The target is a DUF6884 domain-containing protein from Actinomycetes.

Target sequence: MTTPTAGRMTATARPVASTGGLVVIGCSRRKRAGTTPVAALELYQGWCFPQLRERIAGRPEYRSRTLILSARHGLLGADDQITPYHQVLTPERALSQRDIVRTALVGHLKRSAAREVLLLLEPLYFEMLGLPPLPVVHLVSDPVTHWPQVTRVLDGWGWTA

Starting minibinder: SDEEEERRLEREYAEAKRVFRELEAASAKYGGGKLRLNQAEARDVYEYYRLRRLLAEVRERIRRARQ

Backbone model:
Amino acid sequence: MTTPTAGRMTATARPVASTGGLVVIGCSRRKRAGTTPVAALELYQGWCFPQLRERIAGRPEYRSRTLILSARHGLLGADDQITPYHQVLTPERALSQRDIVRTALVGHLKRSAAREVLLLLEPLYFEMLGLPPLPVVHLVSDPVTHWPQVTRVLDGWGWTA
Amino acid sequence: SDEEEERRLEREYAEAKRVFRELEAASAKYGGGKLRLNQAEARDVYEYYRLRRLLAEVRERIRRARQ
Repeated sequence: MTTPTAGRMTATARPVASTGGLVVIGCSRRKRAGTTPVAALELYQGWCFPQLRERIAGRPEYRSRTLILSARHGLLGADDQITPYHQVLTPERALSQRDIVRTALVGHLKRSAAREVLLLLEPLYFEMLGLPPLPVVHLVSDPVTHWPQVTRVLDGWGWTA
Repeated sequence: SDEEEERRLEREYAEAKRVFRELEAASAKYGGGKLRLNQAEARDVYEYYRLRRLLAEVRERIRRARQ
């Protein structure tokens, strides 16, 4: 076998195929206690947030492509600093916030040049976000139960744990 | 009147349910996974969820009107 040592010959990764995606995750009810601002990705303690944080492993390149849809704050970046709050998402709230959320989403899409989005959203949060204007949409509305589907998408993007 | 309101809600519910069944049929082909949707497919899923919620709201309003 004349196969060279793979690690030595792969000076250039395949980042282009893996760079197209954004993650949008809906907020959870449970939040960190305290009054000091924390990054949005660290604030939410329920749902699939623990699994997502573990998968992202604190990598800045993945965090910069991870957005949180908040019933209170609209569309947040993973590193946006916020404090705990209590806000139930209602259909009326979702409708009232839709334009602001849409404008923010379009801004993120332009900055990232993303062509795919992974939505970890319950249905009402999907209504709040609206239909992302991207050629490929992945929707996992129950990611706790279907975490392997989430992993499959992230693996396809080249996101390594 | 309450009777007029109930009849109006029942007509609204019947029409919404007809549209919902069409969307449900269109969405069934996605199975339990909804990965790699194009825009048309994603729109169908979006509208399916939206109409499902609206139907539940109209059904609740009819239930209250019958009290």

All structures and binding effects described here are computed predictions, not measurements.

## Mutant 1: K29P

Introduced into the starting binder, our first template, K29P is predicted to be neutral for binding. Position 29 lies in the binder's first helix, where neither lysine nor proline keeps hold of the target. In the nearby loop, binder G32 gains a backbone hydrogen bond with target S141, while binder K34 stops resting against target L139. The template is unchanged.

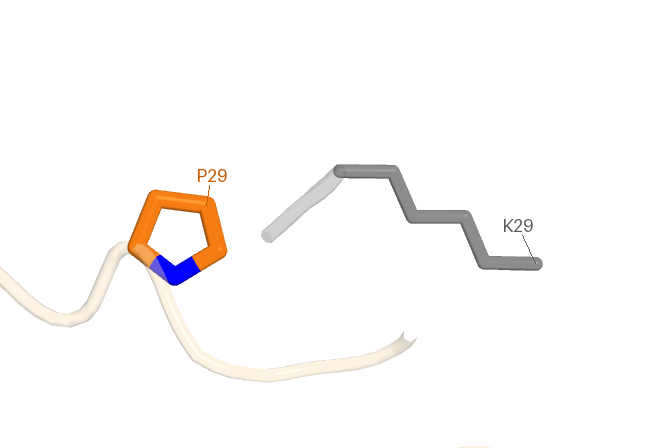
K29P, with the old binder laid onto the new pose, the old side chain gray and the new orange; target residues, otherwise blue, are too distant to appear. In every panel, a dashed line is a polar contact in that particular model; the text goes by what most predictions agree on, which may be fewer bonds.

## Mutant 2: R52W

With R52W engineered into the second helix, the target is expected to find the binder an essentially unchanged partner. The arginine only grazes target P123, and tryptophan makes no lasting contact. Binder Y46 loses its hydrogen bond to the backbone of target E127, apparently at little cost. We keep R52.

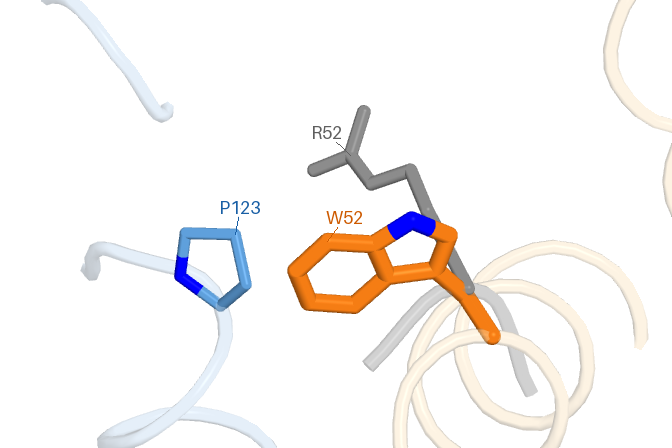
R52W beside target P123.

## Mutant 3: R53W

If R53W were made, predicted binding would be severely compromised. From the second helix, binder R53 lies against target P91 and forms a salt bridge with target E127. Tryptophan still meets P91 and adds target L124, but cannot pair with a charge. Binder Y46 also loses its bond to the E127 backbone, while binder Y49 gains one to target S141. The likely lesson is that extra nonpolar contact does not replace this salt bridge. R53 stays.

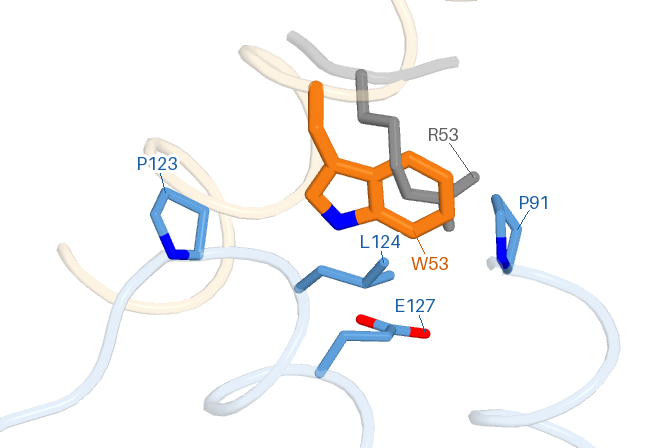
R53W with target P91, P123, L124 and E127.

## Mutant 4: L37W

The L37W mutant is classed as reducing predicted affinity. L37, in the binder's strand, both nestles against target V137 and pairs with its backbone. Tryptophan gives up both for contact with target L139. Binder K34 lets go of L139, and binder L35 of target H138, although binder G32 and V45 pick up contacts. The bulky ring probably disrupts the pairing between the two strands, and the mutation is dropped.

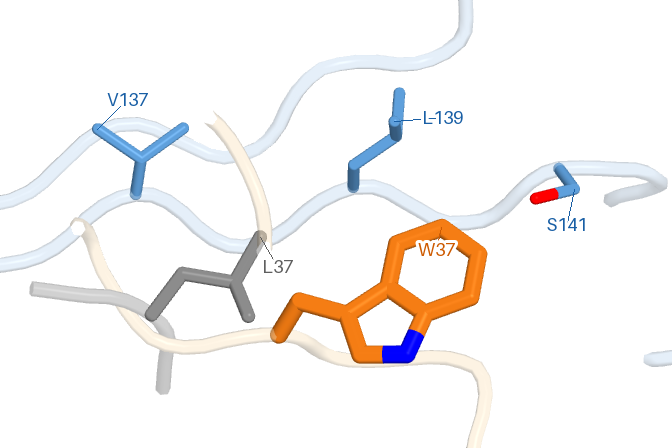
L37W with target V137, L139 and S141.

## Mutant 5: R36D

Modelled against the target, R36D shows a large loss in affinity. This strand arginine leans on target H138 and hydrogen-bonds to it through the backbone; aspartate holds no stable contact. The binder shifts, its K34 leaving target L139 and its L35 leaving H138, and new contacts elsewhere do not compensate. Aspartate is short, charged and a poor strand former, which may unsettle the pairing. We keep R36.

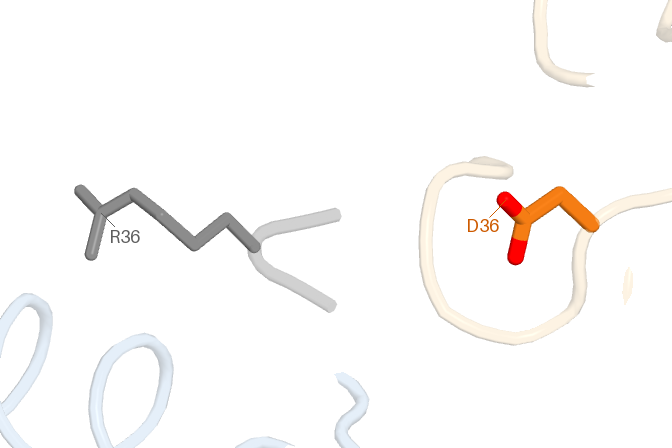
R36D, with the old binder laid onto the new pose and no target residue near enough to draw.

## Mutant 6: K34R

K34R in the binder's loop leaves predicted binding about as it is. Arginine, long and positive like lysine, preserves both the backbone hydrogen bond and the packing with target L139. Elsewhere, binder Y49 gains a hydrogen bond to target S141, and binder Q39 loses its packing against target L134. The template stands.

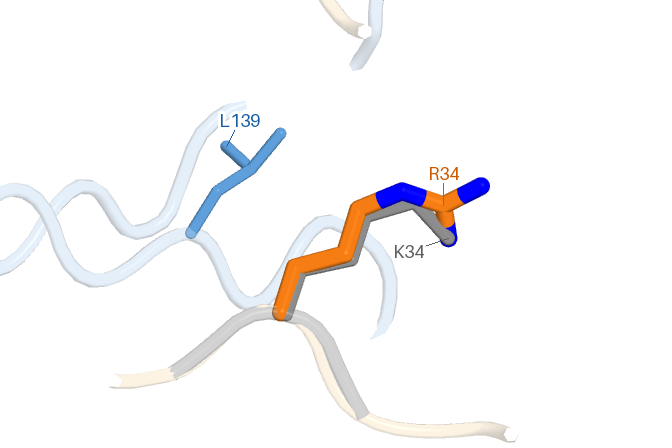
K34R beside target L139.

## Mutant 7: E57R

Introduced into the second helix, E57R is a neutral change for computed binding. Glutamate merely brushes target P91, and arginine finds no regular partner, so the charge reversal probably falls outside the working interface. A new backbone hydrogen bond from binder G33 to target Q149 brings no clear benefit. E57 stays.

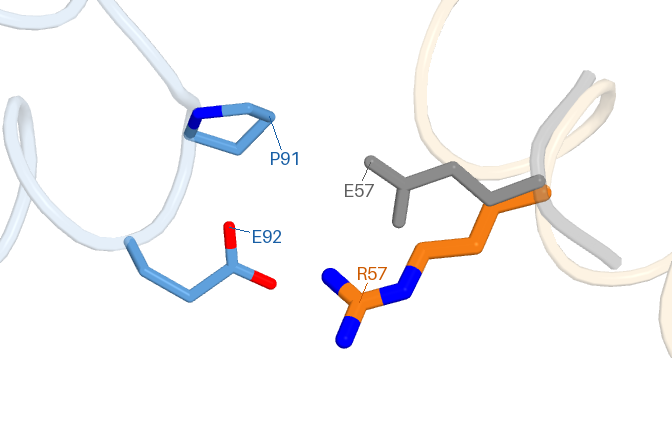
E57R with target P91 and E92.

## Mutant 8: K34D

If K34D is engineered into the loop, the target is predicted to find the binder a tighter partner. Residue 34 moves from target L139 to target Q149. Binder L35 takes over the backbone pairing and packing with L139, leaving target H138, Q149 and V153, and binder R36 now reaches target V136. Since arginine preserves the old arrangement, removing the long positive side chain may be what lets the strand settle differently. K34D becomes the template.

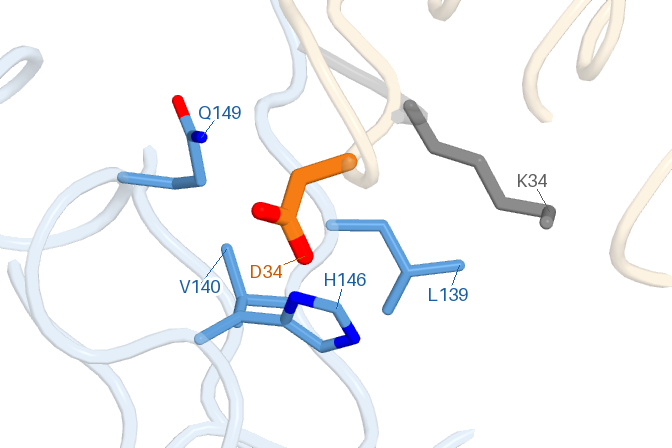
K34D with target L139, V140, H146 and Q149.

## Mutant 9: Y46L

Adding Y46L is expected to improve binding. In the current template, this second-helix tyrosine hydrogen-bonds to target R98 and covers target F126, E127 and G130. Leucine loses the hydrogen bond but keeps that packing and extends it to target L131. Binder V45 also meets target F126, while binder R50 leaves target E127. A compact nonpolar side chain seems to fit this patch more snugly. The template now carries K34D/Y46L.

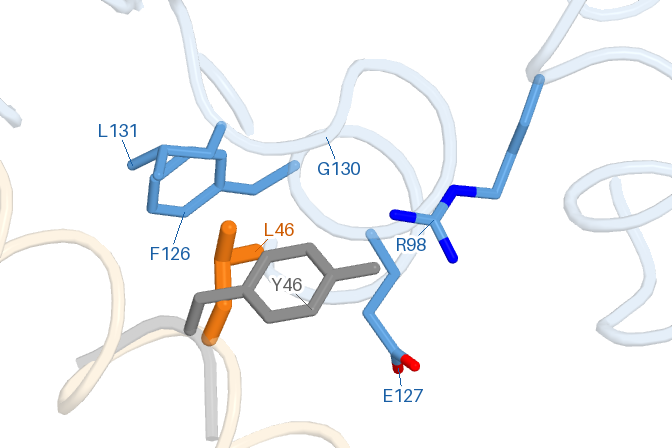
Y46L with target R98, F126, E127, G130 and L131.

## Mutant 10: L46E

The prediction for L46E classes it as affinity-reducing. Glutamate forms a salt bridge with target R98 and still touches target F126, but loses target E127, G130 and L131. Binder A42 also separates from target V137. Both tyrosine and glutamate reach R98, yet both fare worse than leucine, suggesting that nonpolar coverage matters more here than a polar link. We keep L46.

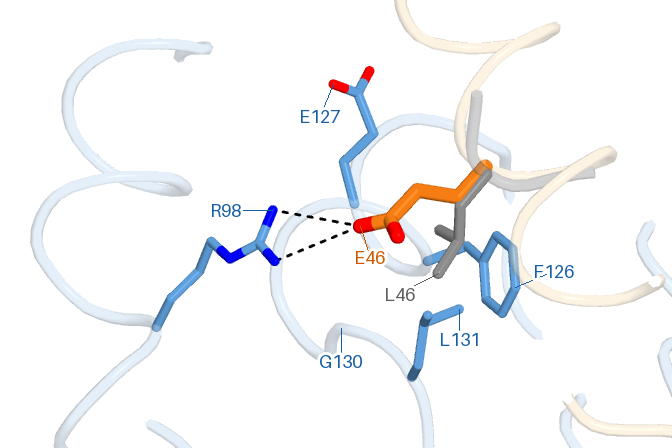
L46E with target R98, F126, E127, G130 and L131.

## Mutant 11: V45R

Assessed against the target, V45R gives a loss in computed affinity. This second-helix valine sits against target F126; arginine lies against target L139 instead, as does binder L37 in this mutant. Both target residues are hydrophobic, so the cost plausibly comes from leaving the aromatic ring and bringing a charge into greasy surroundings. V45 stays.

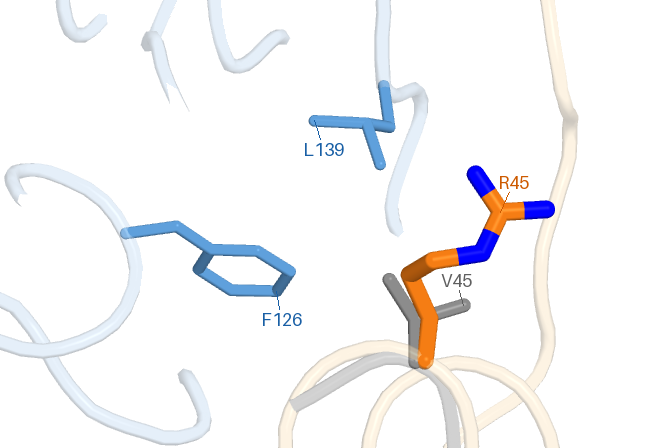
V45R with target F126 and L139.

## Mutant 12: R36F

R36F in the binder's strand leaves modelled binding much the same. Phenylalanine lies across target V136 and H138, just as arginine does. In this template, then, the position appears to supply packing surface, with no need for a positive charge. The mutation is not carried forward.

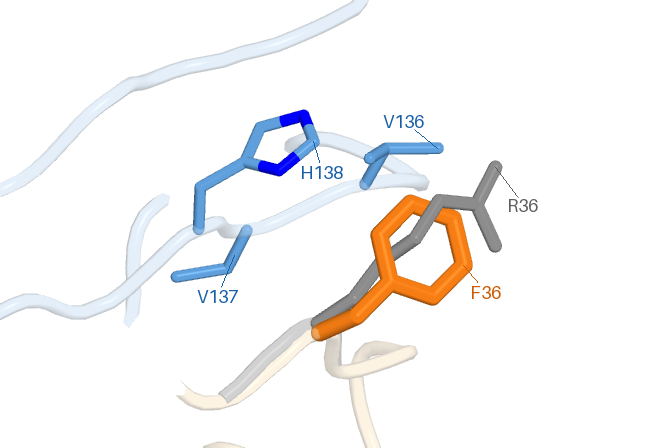
R36F with target V136, V137 and H138.

## Mutant 13: G32P

Introduced into the loop, G32P is predicted to make little difference to binding. Glycine's backbone hydrogen bond to target Q149 gives way to one with target H146, which the proline also touches. Binder D34 adds contact with target V140. The exchange looks roughly even, and G32 remains.

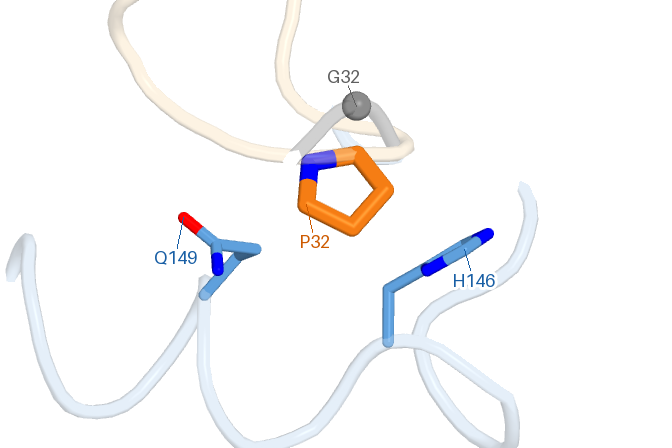
G32P with target H146 and Q149.

## Mutant 14: R43V

With R43V in the second helix, the binder is expected to be about as tight a partner as before. Valine meets target L131 as arginine does, suggesting that the arginine's hydrocarbon portion is what serves here. Binder A42 loses target V137 and binder L46 loses target E127, without an evident penalty. We keep R43.

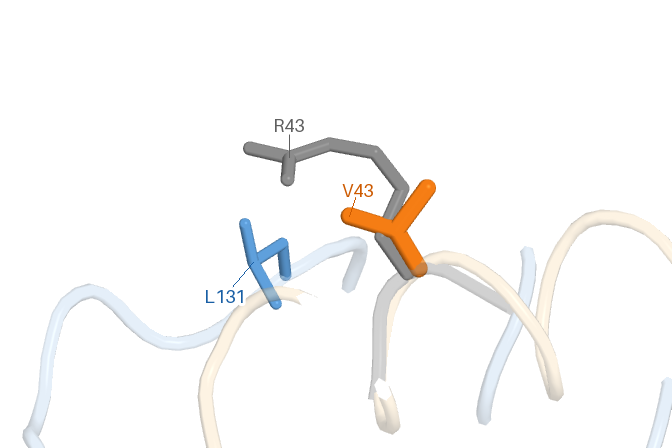
R43V beside target L131.

## Mutant 15: R36L

If R36L were made, predicted binding would be largely untouched. Leucine keeps the strand's contact with target H138 but not with target V136. Arginine, phenylalanine and leucine all rest on H138, whereas aspartate, tried in the starting binder, does not, so this may be the more important contact. The template is retained.

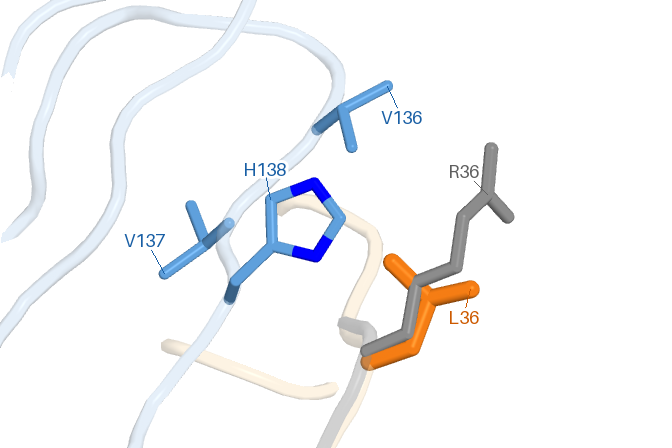
R36L with target V136, V137 and H138.

## Mutant 16: D34V

The loop mutation D34V is computed to be affinity-neutral. In the template, D34 contacts target Q149 and forms a salt bridge with target R152. Valine loses the bridge, keeps Q149 and adds target V140, while binder L37 gains target L139. A negative charge thus seems dispensable: packing may substitute for it, or what matters may be the absence of lysine or arginine. D34 stays.

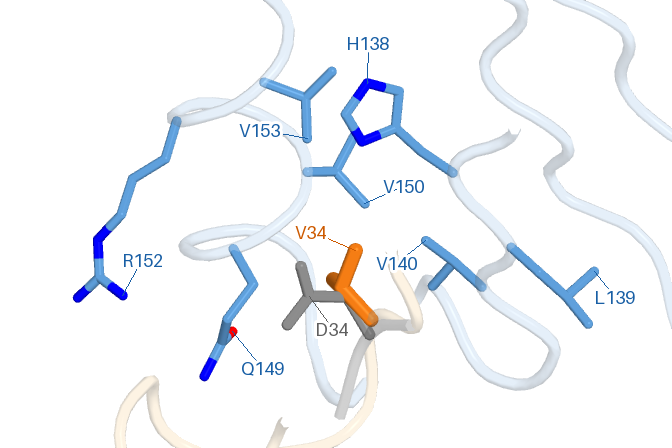
D34V with target H138, L139, V140, Q149, V150, R152 and V153.

## What the target wants

The best design overall is K34D/Y46L, predicted to bind far better than the starting binder, with a confidently modelled interface.

Its sequence: SDEEEERRLEREYAEAKRVFRELEAASAKYGGGDLRLNQAEARDVLEYYRLRRLLAEVRERIRRARQ

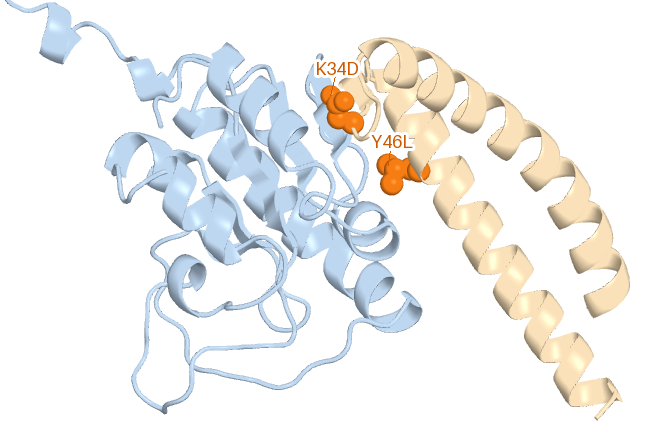
The whole complex, with the target pale blue, the binder pale orange and the K34D/Y46L side chains as orange spheres.

The predictions favor a binder that pairs a strand with the target's strand and lays a helix over the neighboring hydrophobic surface. Binder L35 and L37 make backbone hydrogen bonds with target L139 and V137. Between them, position 36 needs a side chain able to rest on target H138, such as arginine, phenylalanine or leucine. At binder position 34, aspartate or valine appears preferable to a long positive residue.

Along the helix, the predictions favor compact nonpolar residues at 45 and 46, against target F126, and arginine at 53, paired with target E127. Binder Q39 hydrogen-bonds to the backbone of target P132 and L134, binder A42 meets target V137, and binder Y49 covers target P123 and F126, though no mutant tests these positions or L35. Binder positions 29, 32, 43, 52 and 57 tolerate the substitutions tried. The changes to avoid, on these predictions, are aspartate at 36, tryptophan at 37 or 53, and a charge at 45 or 46.